# An antibody Fv against a Brevundimonas MarR-family regulator

## The starting design

The target is a DNA-binding transcriptional regulator of the MarR family from Brevundimonas, possibly one domain of it.

Target sequence: MAYDATTGAAPRRSRRRNALLEALELFRAADPNVRLSTVLAFLYLCENEGFCISELAAASGMTLATASRASRSLIAPGAPGALAPALGLAELRPLGKVRALHLSPAGRDLRDRLDATIVQATTII

Starting Fv: VH: DVQLQESGPGLVKPSQSLSLTCSVTGYSITDVNLLNWIRQFPGNKLEWMGYIINNGLTQYNPSLKNRVSITRDTSKNQFFLKLNSVTAEDTARYYCTRMGDAFDYWGQGTLVTVSA VL: DIVMTQSQKFMSTSVGDRVSITCKASQNVDDLLAWYQQKPGQSPKLLIYSASNRYTGVPDRFTGSGSGTDFTLTINNMKSEDLADYFCQQMSGNVFTFGAGTKLELK

Residues are numbered sequentially along each chain, not by an antibody scheme. Every structure and effect described here comes from a computed model of the interface, not from measurement.

The heavy chain covers a short target helix: Val32, Asn33 and Leu34 meet target Glu55, while Leu34, Tyr51 and Ile53 gather around target Ala58. The heavy Gly100 backbone hydrogen-bonds to target Ser54, and heavy Tyr105 rests against target Lys97. The light chain takes a second helix, with Leu32 and Met91 at target Leu64 and Asp30 forming a salt bridge to target Arg69.

## The heavy loops and the target's helix and strand

Step 1 makes heavy V32P, G100H and D101E, and the calculation favors the set. In CDR-H1, Pro32 trades valine's contact with target Glu55 for target Phe51, Cys52, Leu95 and Val98, a largely nonpolar patch suited to its ring. In CDR-H3, His100 keeps the backbone bond to target Ser54, adds contacts with target Cys52, Val98 and Arg99, and hydrogen-bonds to the Arg99 backbone. Heavy Glu101 forms a salt bridge with that arginine, which the shorter aspartate only grazed. Heavy Tyr105 loses target Lys97. No single change can take the credit, and all three enter the running best.

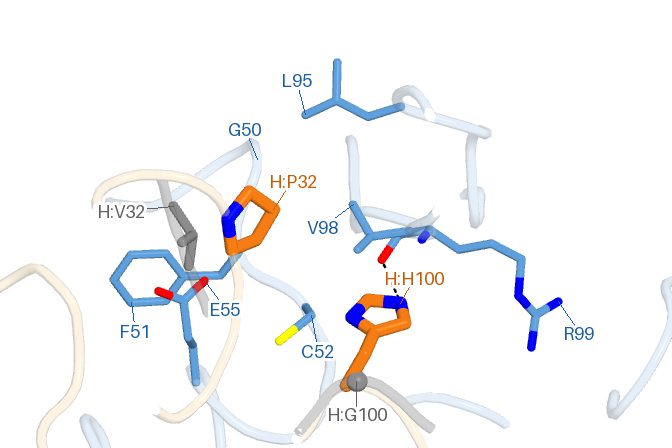
Heavy V32P and G100H near target Phe51, Cys52, Val98 and Arg99, with the old binder laid onto the new pose; old side chains are gray, new ones orange and target residues blue. The close-ups each come from a single predicted structure, whose polar contacts are dashed; only those that persist from model to model count as bonds in the text.

Step 2 combines heavy Y51G, N55S and M99Y, which are strongly disfavored. Heavy Tyr51 lies against target Ala58 in the running best, while heavy Asn55 brushes target Ala59 and heavy Met99 brushes target Ser54 and Leu64. The variant cannot be placed reliably, so its contacts are unknown. Removing one ring may leave a gap, and adding another may crowd CDR-H3.

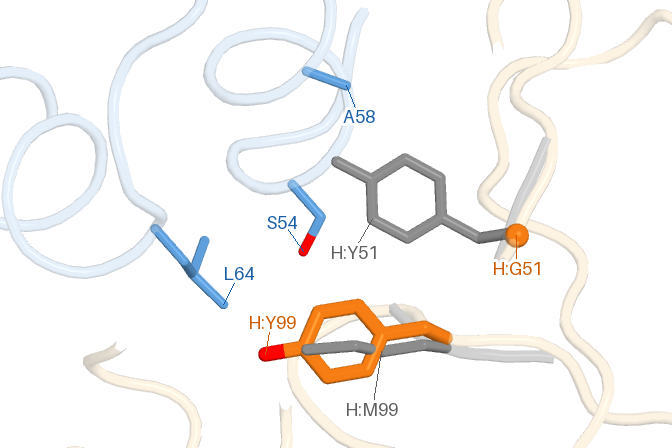
Heavy M99Y and Y51G laid onto the earlier pose, beside target Ser54, Ala58 and Leu64.

Step 3, heavy L34F with light N53D, is favored and carried forward. Heavy Leu34 touched target Ser54 and Glu55; Phe34 covers target Ser54, Ala57 and Ala58, whose small side chains plausibly leave room for a flat ring. In CDR-L2, Asn53 had no steady partner, whereas Asp53 pairs its negative charge with target Arg99. The pose also shifts. Light Tyr49 gains a hydrogen bond to target Arg99, light Leu32 reaches target Arg69, and heavy Glu101 reaches target Ile53. Heavy Ile53 leaves target Ala58, and heavy His100 loses its backbone bond to target Ser54. Either change, or both, may be responsible.

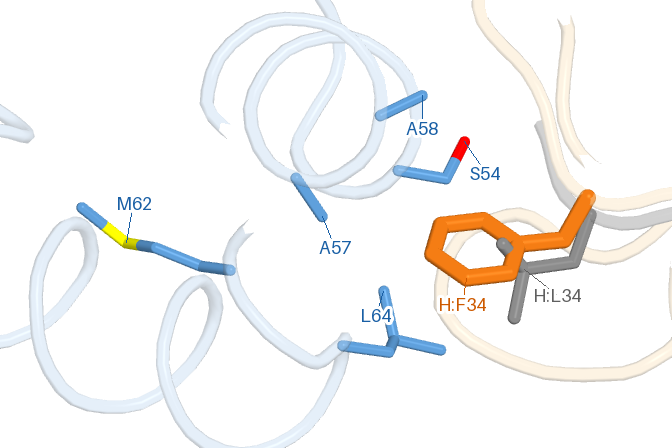
Heavy L34F beside target Ser54, Ala57, Ala58 and Leu64, with the old binder laid onto the new pose.

## CDR-L1 and the arginine-bearing helix

Step 4 introduces light D31K and L32F, and the calculation strongly disfavors them. Light Asp31 has a salt bridge with target Arg72, and light Leu32 sits against target Ala65 and Arg69. No dependable pose emerges for the variant. Lysine would replace an attraction with like charges facing each other, a likely cost, though the bulkier phenylalanine may also contribute.

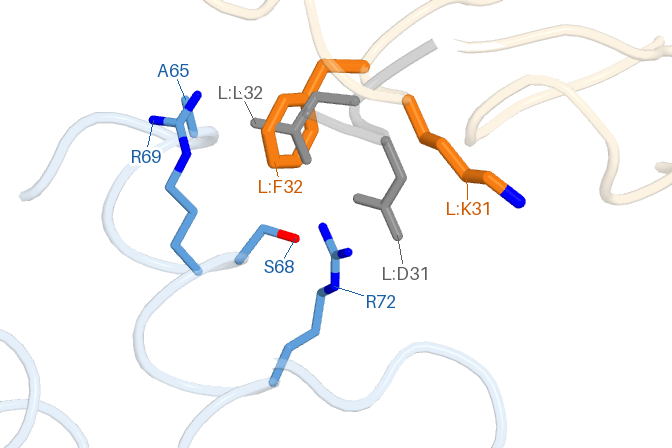
Light L32F and D31K facing target Ala65, Ser68, Arg69 and Arg72.

## Aromatic contacts in CDR-H1, CDR-L2 and CDR-H3

Step 5 pairs heavy F34W with light Y55E and is heavily disfavored. The model cannot settle on a complex. Tryptophan may be too large for phenylalanine's place over target Ser54, Ala57 and Ala58. Glutamate might seem a natural partner for target Lys97, but it removes the tyrosine ring lying against that residue. The two effects cannot be separated.

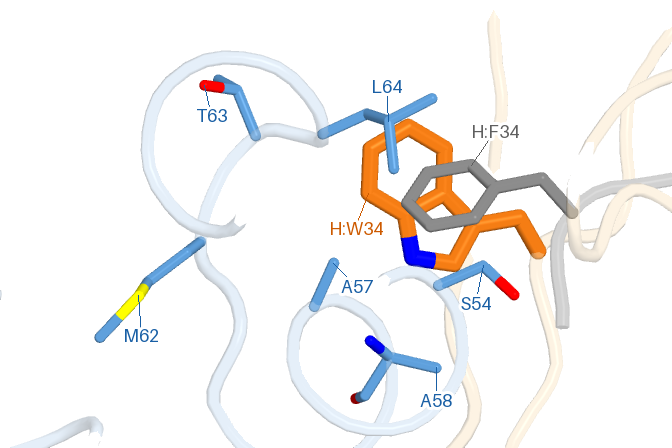
Heavy F34W near target Ser54, Ala57, Ala58, Met62 and Leu64.

In step 6, heavy H100Y alone is strongly disfavored. Histidine nestles against target Cys52 and Val98, while the tyrosine variant has no trustworthy pose. Since histidine was accepted in place of glycine, the site seems to have room for a compact ring but perhaps not a longer one.

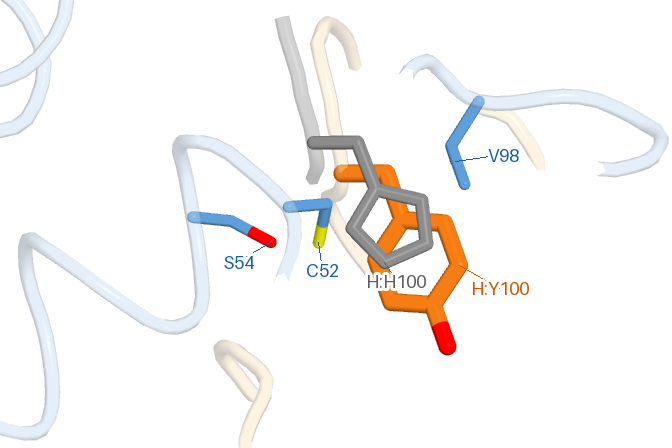
Heavy H100Y beside target Cys52, Ser54 and Val98.

## The ends of CDR-H3 and neighboring loops

Step 7, heavy M99L, is neither favored nor disfavored. Leucine reproduces methionine's contact with target Leu64 and its backbone hydrogen bond to target Ser54, as suits a nonpolar residue of similar size. The running best keeps methionine.

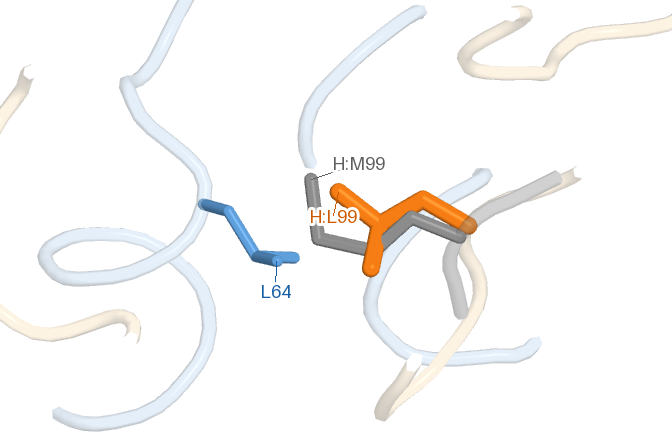
Heavy M99L next to target Leu64.

The change in step 8 is heavy F103L, which the calculation favors, and it joins the running best. Neither side chain steadily touches the target. Elsewhere, heavy Asn54 gains target Ala58, and heavy His100 now touches and hydrogen-bonds to target Glu55. Heavy Glu101 loses its salt bridge to target Arg99, light Tyr49 loses a hydrogen bond to the same residue, and light Leu32 leaves target Arg69. The smaller side chain may let CDR-H3 settle differently, but this mixed exchange does not clearly explain the gain.

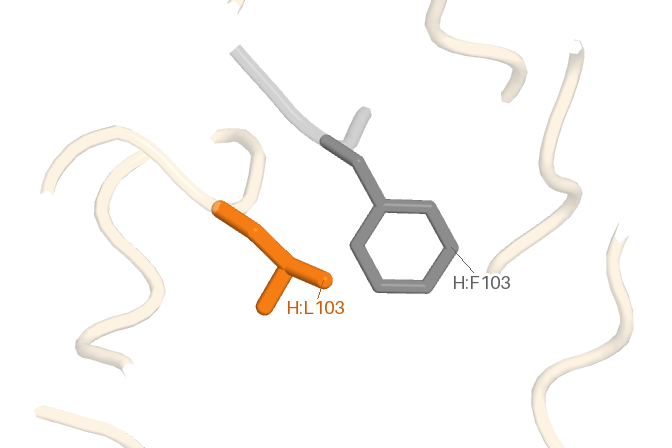
Heavy F103L, with no target residue close enough to be drawn.

Step 9 makes heavy M99A and light Y55Q; the pair is sharply disfavored. Heavy Met99 reaches target Leu64, and light Tyr55 spans target Lys97 and Val98. The variant's placement is too uncertain to read. Both changes remove nonpolar surface, which could weaken packing at either site.

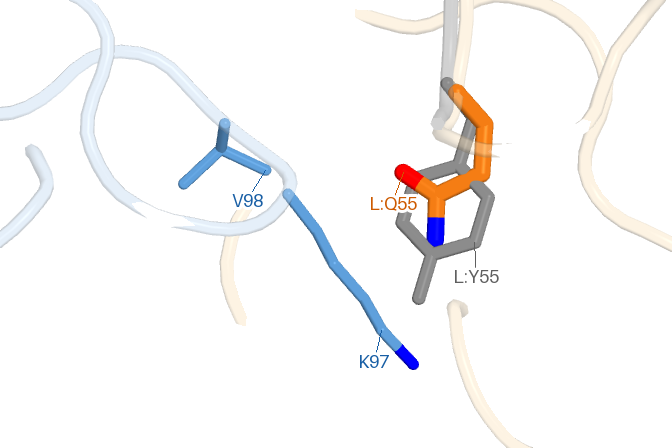
Light Y55Q laid onto the earlier pose, beside target Lys97 and Val98.

## The surface around target Ala58 and Leu64

Step 10 tests heavy F34K, and the calculation disfavors it by a wide margin, leaving no reliable pose. Phenylalanine covers target Ser54, Ala57 and Ala58. Lysine would probably bury a charge against uncharged residues that offer little compensation.

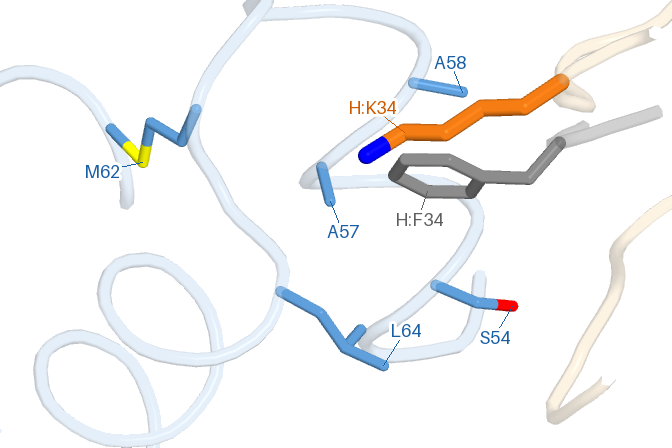
Heavy F34K near target Ser54, Ala57, Ala58, Met62 and Leu64.

Step 11 returns to heavy M99L, now favored and kept. Leucine again touches target Leu64 as methionine does, but the surrounding contacts change: heavy Phe34 and light Phe96 close onto that target residue as light Leu32 and Met91 withdraw. The design differs from that of step 7 only by heavy F103L, suggesting that the two CDR-H3 changes cooperate, although variation between predictions could play a part.

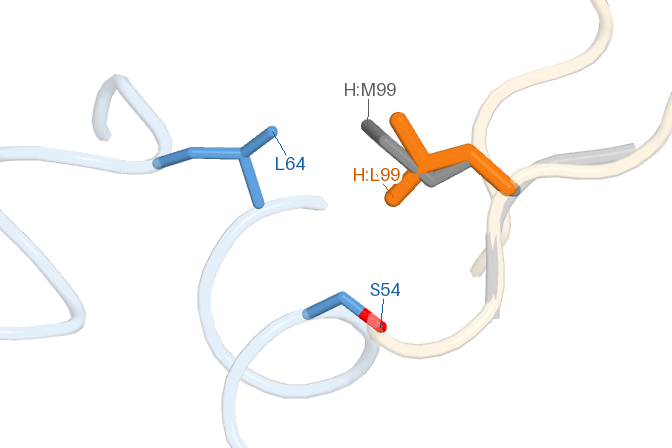
Heavy M99L beside target Ser54 and Leu64.

In step 12, heavy F34M comes out disfavored. Methionine retains the contacts with target Ala57, Ala58 and Leu64, and light Met91 regains target Leu64. The list of partners therefore does not explain the decline; a rigid ring may simply fill the space better than a flexible chain.

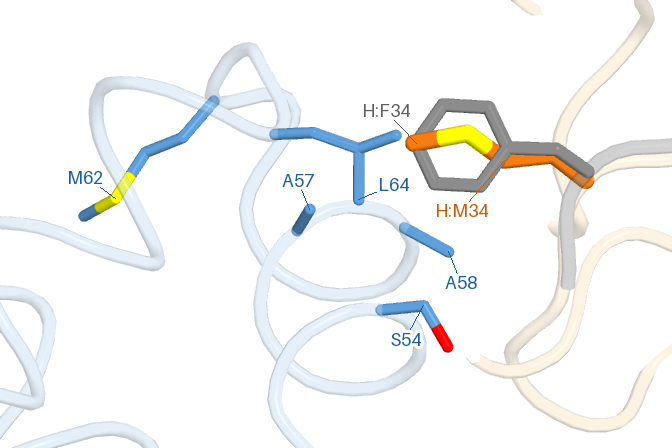
Heavy F34M against target Ala57, Ala58 and Leu64.

Step 13 makes light F96L in CDR-L3, a strongly disfavored change. Phenylalanine touches target Leu64, whereas leucine has no steady target contact. Heavy Phe34 also loses target Leu64, and heavy Glu101 loses its hydrogen bonds to the backbone of target Ile53 and Ser54. Light Met91 gains target Leu64 and light Ser92 bonds to target Arg69, evidently without making up the loss. The ring appears to support the heavy chain's fit as well as its own contact.

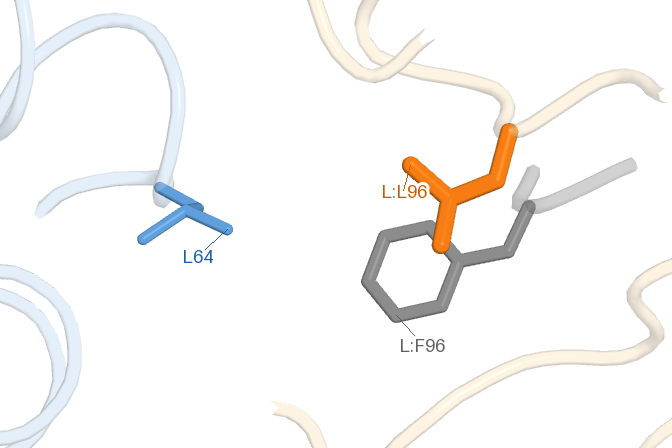
Light F96L near target Leu64.

Step 14 combines heavy F34N with light Y49Q and N94G, and the calculation strongly disfavors the result, finding no convincing pose. Heavy Phe34 covers target Ala57, Ala58 and Leu64. Light Tyr49, a framework residue, touches target Val98 and hydrogen-bonds to the Arg99 backbone, while light Asn94 only skims target Thr63. Swapping two contacting rings for polar amides is the likeliest cause, but no change is isolated.

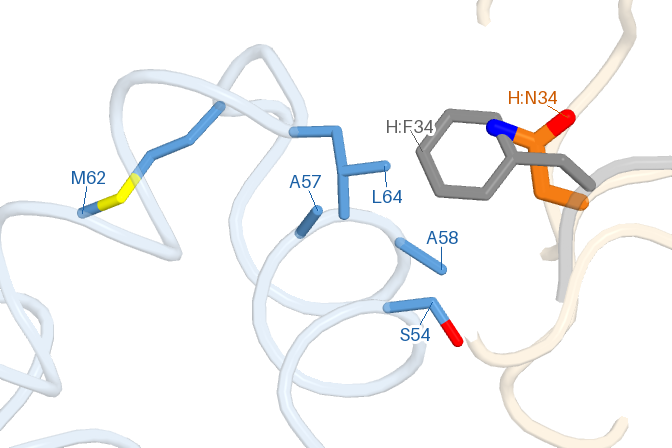
Heavy F34N near target Ser54, Ala57, Ala58, Met62 and Leu64.

## What the target wants

The best design is that of step 11, carrying heavy V32P, L34F, M99L, G100H, D101E and F103L, and light N53D. It is strongly favored over the start, and its interface is predicted with confidence.

Final Fv: VH: DVQLQESGPGLVKPSQSLSLTCSVTGYSITDPNFLNWIRQFPGNKLEWMGYIINNGLTQYNPSLKNRVSITRDTSKNQFFLKLNSVTAEDTARYYCTRLHEALDYWGQGTLVTVSA VL: DIVMTQSQKFMSTSVGDRVSITCKASQNVDDLLAWYQQKPGQSPKLLIYSASDRYTGVPDRFTGSGSGTDFTLTINNMKSEDLADYFCQQMSGNVFTFGAGTKLELK

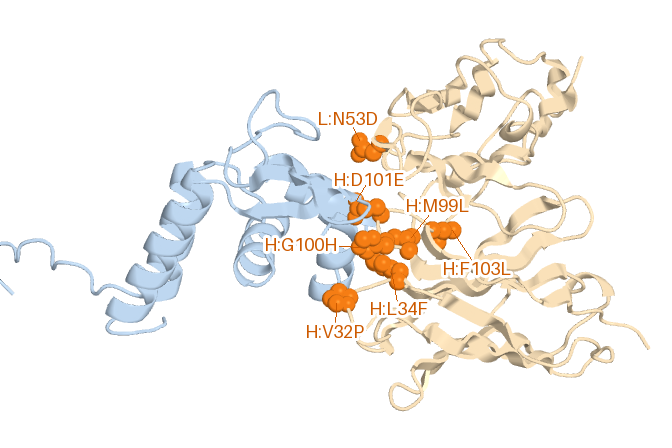
The whole final complex, with the target pale blue, the binder pale orange and side chains that differ from the start as orange spheres.

The predictions favor a nonpolar cluster around target Leu64, made of heavy Phe34, heavy Leu99 and light Phe96, with heavy Phe34 also covering target Ala57 and Ala58. Nearby, they favor compact rings: heavy Pro32 at target Phe51, and heavy His100 at target Cys52, Glu55 and Val98. Heavy Glu101 supplies hydrogen bonds to target Ile53 and Ser54, and heavy 103 does better as leucine despite making no steady contact.

Around this center, the favored design sets light Asp30, Asp31 and Asp53 against target Arg69, Arg72 and Arg99, respectively, and light Tyr49 and Tyr55 along target Val98 and Lys97.

The clearest predicted penalties come from lysine at heavy 34, tyrosine at heavy 100 and leucine at light 96, with a smaller one for methionine at heavy 34. Reversing the charge at light 31 or replacing the light-chain tyrosines also looks unwise, though that evidence comes only from combined changes.